The target is an outer membrane beta-barrel protein from Photobacterium. The site spans several of its strands, the neighbouring loops and a short helical stretch, and the binder is a 72-residue minibinder that meets it with two helices.

Target sequence: MKSIVILSAACFMASAPAFAETSSPAETVSSNKTYFYGGIGTIGLTMKDKPDAITEDITPNLSLGLGHEFSEYIALETFISFSSTEYSNEWNPFDNTKIDLSLSQIGVSVVPSTGELGNSGIKLYARLNASIVSADAEVSGSSLNGYTLNSSDTGAMLDGGVGIQWNINDNFMIRGEYLTNLADSSLDDFSDYFDYQGAQIAVGYRF

Starting binder: SLAELLEKRAAALKARMQAIADLVYANADKISPETRKKLKKELFKVQVEYLKTMGELKLEYDIAKEEEEAAN

This is the structural model for those sequences.
Amino acid sequence: MKSIVILSAACFMASAPAFAETSSPAETVSSNKTYFYGGIGTIGLTMKDKPDAITEDITPNLSLGLGHEFSEYIALETFISFSSTEYSNEWNPFDNTKIDLSLSQIGVSVVPSTGELGNSGIKLYARLNASIVSADAEVSGSSLNGYTLNSSDTGAMLDGGVGIQWNINDNFMIRGEYLTNLADSSLDDFSDYFDYQGAQIAVGYRF
Amino acid sequence: SLAELLEKRAAALKARMQAIADLVYANADKISPETRKKLKKELFKVQVEYLKTMGELKLEYDIAKEEEEAAN
């Protein structure tokens, strides 16, 4: 009840004047409080306790999001994200096992922040994400006698982290953030062996 | 030795993977869809453990090689 009410109240409060009427968003703040962003980085399923000899090959992740600033200090966002990582045993050319992991997610975020530091256009922020995720694994190699295992699962994820945002001008912003899982996901098989973590840079535009 | 232990573990994991894969793919008509799903999840777990074991084994081979070179 409380979490559902808070999310519903956040949507309802997006139209409420209390957040939109926090006194004078200073001269450097856009009058538009809705924004979108796109990000690229290294976020993805990361093998726990990976031996050095195992090759990790990260396909840059992609994220897209839409957000609304309820005040200088808090925003809510909805986002989608895609990530892919490959792990392989390349040192042994005769017995090479590969695991390809892909993660697709759709979620919501709470983004509290310090507000602008000293009129610099820079603010520090935290992020809490809750998402529905689809994980896909493809496993291959001589250990499977020519078979390719395809396995998928759907679940929920809680991740979060910290970041820095630079408001270049009233419309454009750049973010850098680091994210990590905050709890084991409901993808039990994946959470036993993999964390979800990494860094991302994003560019955003306020309407 | 640690290398011998890891070699035995890798061999056991490989044997288990092959047995599960044969059941999941070659004998799919003899098991329920629920059992097949469970076996696919187990196969994934064993594959991750195998990959990690092989990575650890490489480290042990490198250590042994360096120790031999230092002794000469």

All structures and binding outcomes here are computed, and none is measured. Replaced residues belong to the binder, and the residues they touch belong to the target. The starting binder is the first lead.

Step 1 puts arginine in place of Lys40, glycine in place of Phe44 and glutamine in place of Met54, all in helix 2. Lys40 touches Leu149 and hydrogen-bonds to the Asn150 backbone, Phe44 rests on Leu101, Ala137, Phe190 and Phe194, and Met54 meets Trp91. Can this variant out-bind the current lead in the model?

Result: No, it falls short. Gly44 holds no steady contact, and Arg40 and Gln54 only graze the target. Emptying a hydrophobic patch is a plausible cause, though the replacements are not separated.

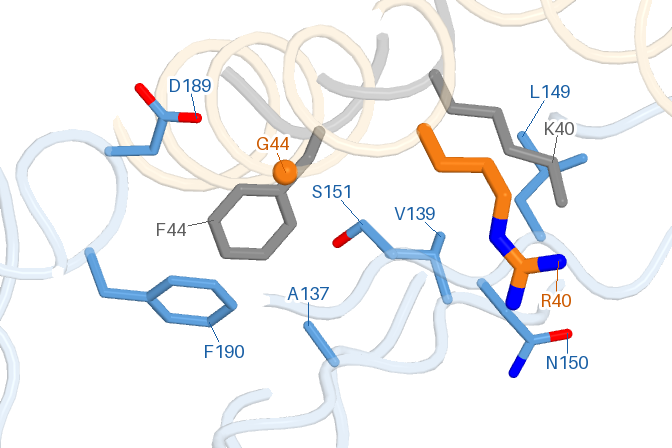
Glycine in place of Phe44 and arginine in place of Lys40 near the target's Leu149, Asn150 and Phe190, with old side chains gray, new ones orange and target residues blue. In every panel, a dashed line is a polar contact in that particular model; the text goes by what most predictions agree on, which may be fewer bonds.

Step 2 concerns Lys14, which lies against Ser143 from helix 1. Predicted gain, loss or no change from leucine in place of Lys14?

Result: Gain, and this becomes the current lead. Leucine touches the same serine, so the contacts explain little. Removing a charge beside this loop may help.

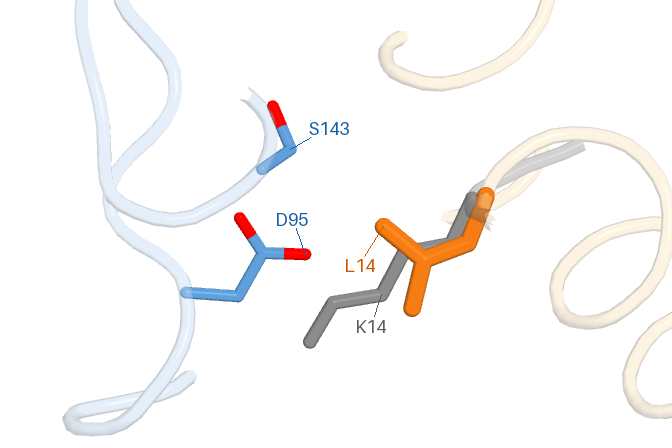
Leucine in place of Lys14, with the target's Asp95 and Ser143.

For step 3, say we engineer glutamine in place of Leu14, methionine in place of Val48 and phenylalanine in place of Gly55. Leu14 touches Ser143; in helix 2, Val48 sits on Ile99, Tyr193 and Phe194, while Gly55 skims Pro51, Ala53, Ile54 and Trp91. Gain, loss or no real change in predicted binding?

Result: A large loss. Gln14 hardly reaches Ser143, Met48 adds Met47, and Phe55 presses on Met47, Lys50, Pro51, Ile54 and Tyr87. The binder's Phe44 loses Leu101 and Phe194, and its Lys41 loses a salt bridge to Asp153. The added bulk may shift the helix.

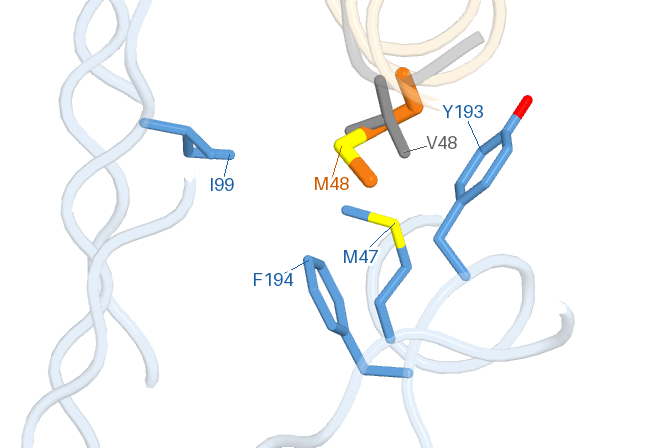
Methionine in place of Val48, with the target's Met47, Ile99, Tyr193 and Phe194.

Step 4 puts serine in place of Gln47, a helix 2 residue that touches Val139 and Leu144 and hydrogen-bonds to Ser143. How does predicted binding shift, if at all?

Result: It shifts upward, and the current lead now carries Leu14 and Ser47. Serine keeps only Val139, but the binder's Met17 gains Leu144. A smaller side chain may let that target loop settle against helix 1.

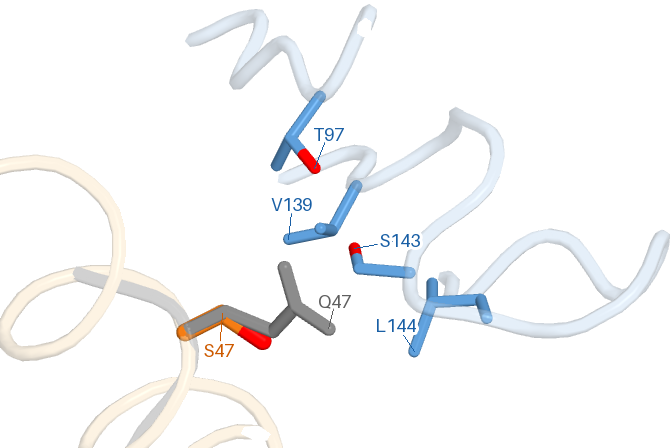
Serine in place of Gln47, with the target's Val139, Ser143 and Leu144.

Step 5 puts phenylalanine in place of Tyr25, which lies on Tyr147 from helix 1 and hydrogen-bonds to the Thr148 backbone. Does predicted affinity improve?

Result: No, it is steady, so tyrosine stays. Phenylalanine covers Tyr147, Thr148 and Leu149, and that packing may offset the missing hydroxyl.

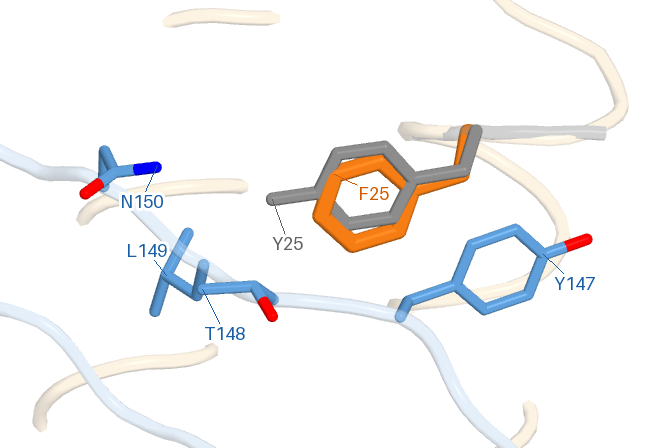
Phenylalanine in place of Tyr25, with the target's Tyr147, Thr148 and Leu149.

Step 6 puts alanine in place of Leu43, leucine in place of Phe44 and leucine in place of Lys58. Along helix 2, Leu43 touches Leu144 and Leu149, Phe44 touches Leu101, Ala137, Asp189, Phe190 and Phe194, and Lys58 touches Ala53 and Trp91. Does this raise predicted binding?

Result: It doesn't; it lowers it. Ala43 retains just Leu149, Leu44 just Phe190, and Leu58 just Ala53. Thinner hydrophobic packing is the likely cost.

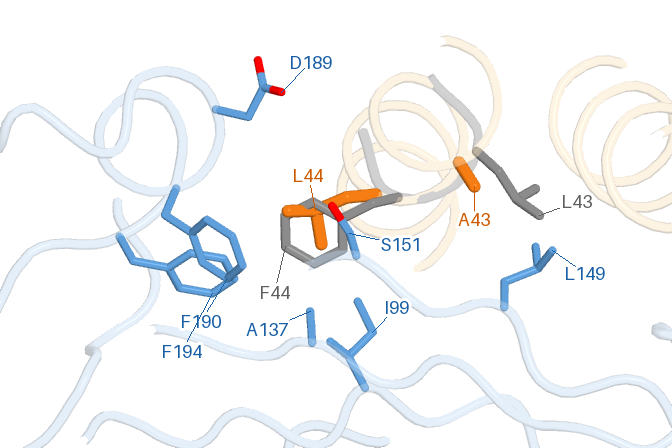
Leucine in place of Phe44 and alanine in place of Leu43, near the target's Ala137, Leu149, Phe190 and Phe194.

Step 7 puts isoleucine in place of Leu51, which nestles from helix 2 among Ile54, Tyr87, Ser88, Asn89, Thr97 and Ile99. Can it out-bind the current lead in the model?

Result: No, it ties, and leucine stays. Isoleucine gives up Tyr87 and Thr97, but its similar size and hydrophobicity seem sufficient.

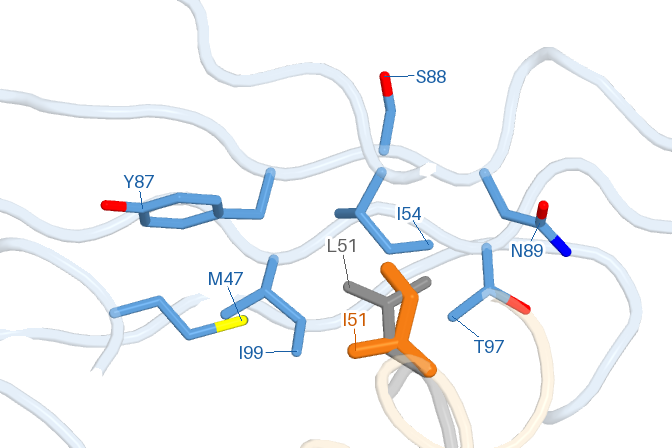
Isoleucine in place of Leu51, with the target's Ile54, Tyr87, Asn89 and Ile99.

Step 8 concerns Ala26, which brushes Tyr147 from helix 1. Predicted gain, loss or no change from glutamate in place of Ala26?

Result: No change, and alanine stays. Glutamate touches Tyr147 and hydrogen-bonds to it, but at the interface's edge water probably makes an equally good partner.

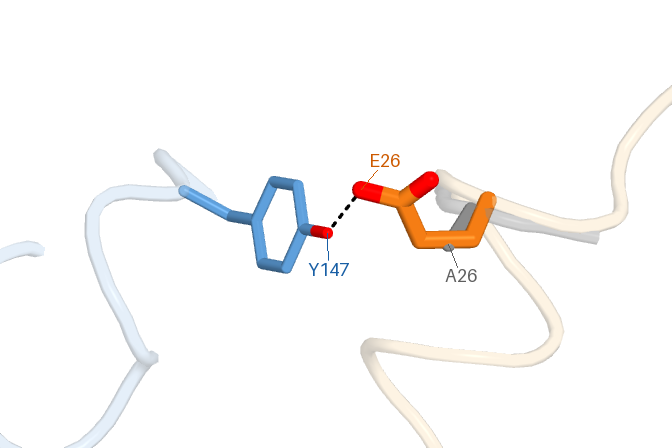
Glutamate in place of Ala26, with the target's Tyr147.

For step 9, say we engineer asparagine in place of Met17, glutamate in place of Phe44 and valine in place of Gly55. Met17 touches Leu144, Phe44 fills the patch around Phe190, and Gly55 passes lightly by Pro51 and Trp91. Gain, loss or no real change in predicted binding?

Result: A large loss. The model cannot place this binder reliably, so its contacts are unknown. A carboxylate facing hydrophobic residues and Asp189 is one suspect, but the other replacements may contribute.

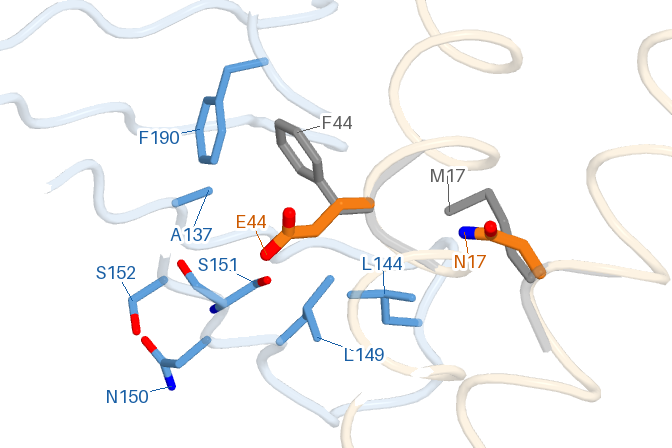
Glutamate in place of Phe44 and asparagine in place of Met17, laid onto the earlier design's pose near the target's Ala137, Leu144 and Phe190.

Step 10 puts leucine in place of Lys58 alone, where lysine touches Ala53 and Trp91. How does predicted binding shift, if at all?

Result: It doesn't shift, and lysine stays. Leucine trades Trp91 for Asn92, and the binder's Met54 and Tyr61 also leave Trp91. This suggests that step 6 suffered mainly at positions 43 and 44.

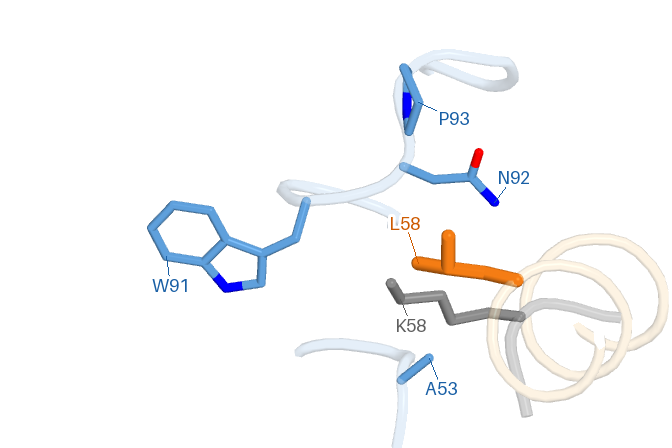
Leucine in place of Lys58, with the target's Ala53, Trp91 and Asn92.

Step 11 puts tryptophan in place of Tyr25, the partner of Tyr147 and the Thr148 backbone. Does predicted affinity improve?

Result: No, it is steady, and tyrosine remains. Tryptophan covers Tyr147, Thr148 and Leu149 as phenylalanine does, so the aromatic rings appear interchangeable here.

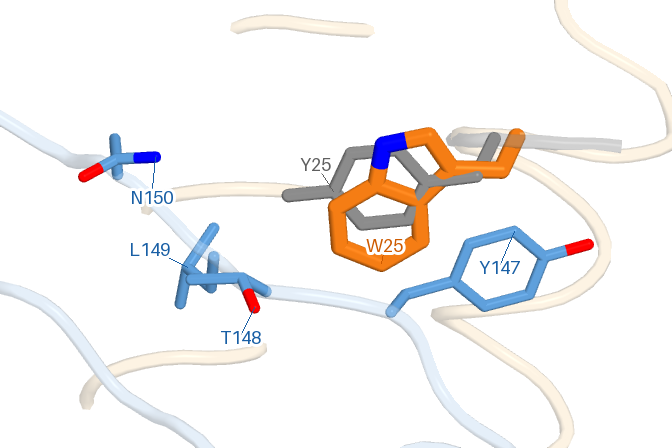
Tryptophan in place of Tyr25, with the target's Tyr147, Thr148 and Leu149.

Step 12 puts asparagine in place of Gln18, phenylalanine in place of Tyr25 and phenylalanine in place of Leu51. From helix 1, Gln18 touches and hydrogen-bonds to Asn145, and Tyr25 lies on Tyr147; Leu51 occupies the hollow by Tyr87 and Ile99. Does this raise predicted binding?

Result: It doesn't; it lowers it. Asn18 keeps the hydrogen bond and Phe25 packs as before. Phe51 additionally reaches Met47, while the binder's Val48 loses Ile99, so the larger ring may crowd the hollow.

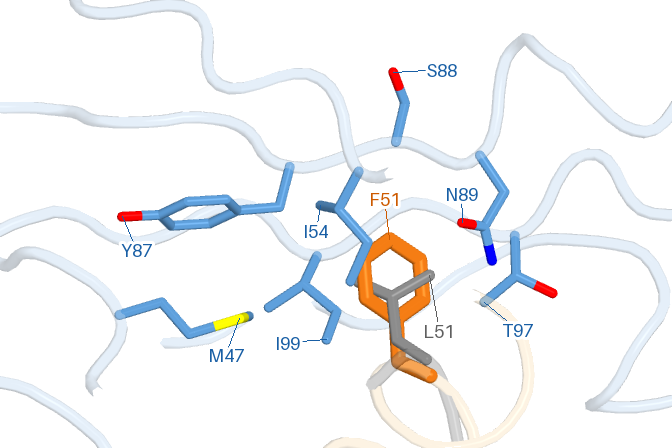
Phenylalanine in place of Leu51, with the target's Met47, Ile54, Tyr87 and Ile99.

Step 13 puts phenylalanine in place of Glu56, which grazes Pro51 from helix 2. Can it out-bind the current lead in the model?

Result: No, it ties, and glutamate stays. The ring settles on Pro51, a contact probably too peripheral to matter.

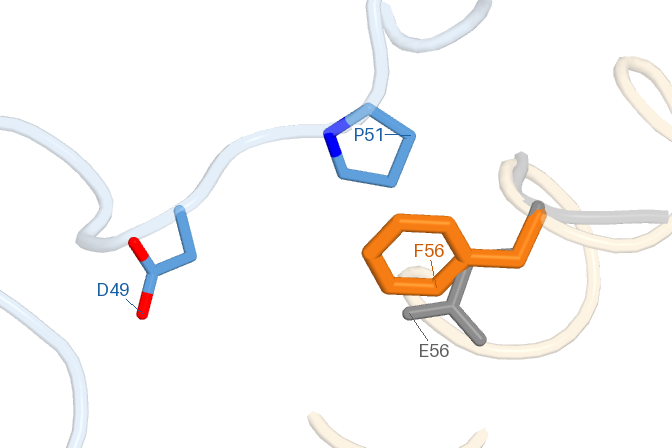
Phenylalanine in place of Glu56, with the target's Asp49 and Pro51.

Step 14 returns to Leu14, which rests on Ser143. Predicted gain, loss or no change from glutamine in place of Leu14 alone?

Result: No change, and leucine stays. Glutamine touches Ser143 and hydrogen-bonds to it. Step 2 may therefore reflect losing lysine more than gaining hydrophobicity, and the loss in step 3 probably arises at position 48 or 55.

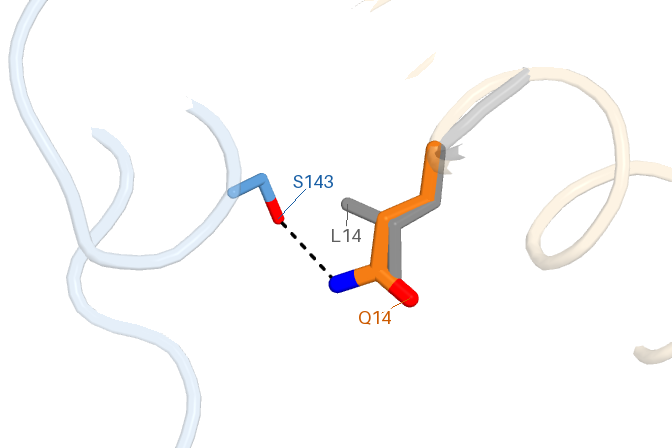
Glutamine in place of Leu14, with the target's Ser143.

For step 15, say we engineer leucine in place of Ala26, which scarcely reaches Tyr147. Gain, loss or no real change in predicted binding?

Result: No real change, and alanine remains. Leucine lies against Tyr147, but as with glutamate, extra contact at this edge seems worth little.

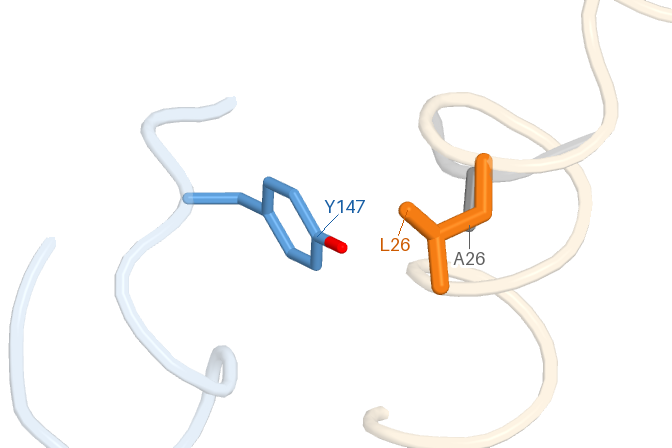
Leucine in place of Ala26, with the target's Tyr147.

Step 16 puts asparagine in place of Gln18, phenylalanine in place of Tyr25 and aspartate in place of Leu59. Gln18 hydrogen-bonds to Asn145, Tyr25 meets Tyr147 and Thr148, and Leu59, in helix 2, has no lasting target contact. How does predicted binding shift, if at all?

Result: It shifts upward, and all three replacements are kept. Asn18 and Phe25 behave as in step 12. Asp59 hydrogen-bonds to the backbone of Asp52 and Ala53, despite the like charge of Asp52 nearby. This new hold on the loop may explain the gain, though Asp59 is never tried alone.

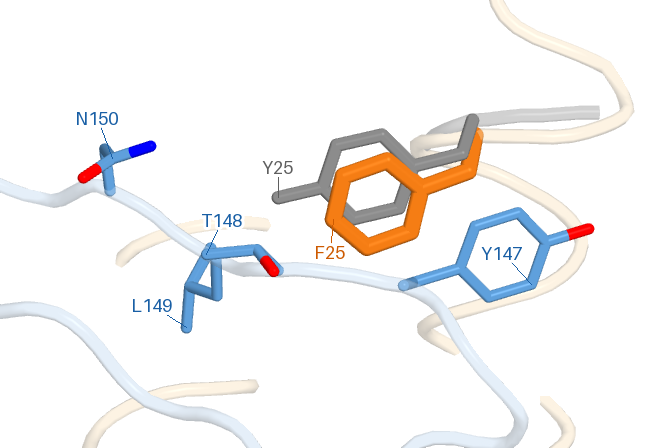
Phenylalanine in place of Tyr25, with the target's Tyr147, Thr148, Leu149 and Asn150.

The step 16 design is the best overall, carrying Leu14, Asn18, Phe25, Ser47 and Asp59. It is predicted to bind far better than the start, with a confidently modelled interface.

Final binder: SLAELLEKRAAALLARMNAIADLVFANADKISPETRKKLKKELFKVSVEYLKTMGELKDEYDIAKEEEEAAN

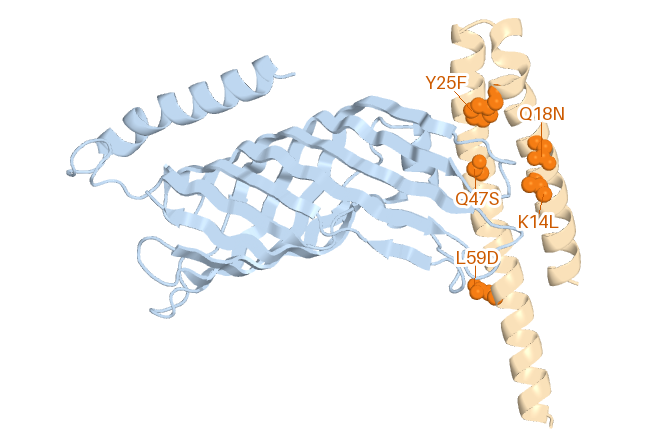
The whole final complex, with the target pale blue, the binder pale orange and the side chains that differ from the start as orange spheres.

The predictions favor a hydrophobic face on helix 2: Leu43 against the target's Leu144 and Leu149, Phe44 against Leu101, Ala137 and Phe190, Val48 against Ile99, Tyr193 and Phe194, and leucine or isoleucine at position 51. A small serine suits position 47. Polar contacts flank this face, with the binder's Lys45 paired to Asp189, Glu49 to Tyr193, Tyr50 to Asp95, and Asp59 to the backbone of Asp52 and Ala53.

On helix 1, they favor uncharged leucine or glutamine at position 14, Met17 against the target's Leu144, an amide at 18 for Asn145, and an aromatic ring at 25 for Tyr147. Added contacts at positions 26 and 56 bring no predicted benefit. The changes to avoid are shrinking or charging Phe44 and adding bulk at 48, 51 or 55, although each of these warnings rests on variants with several replacements.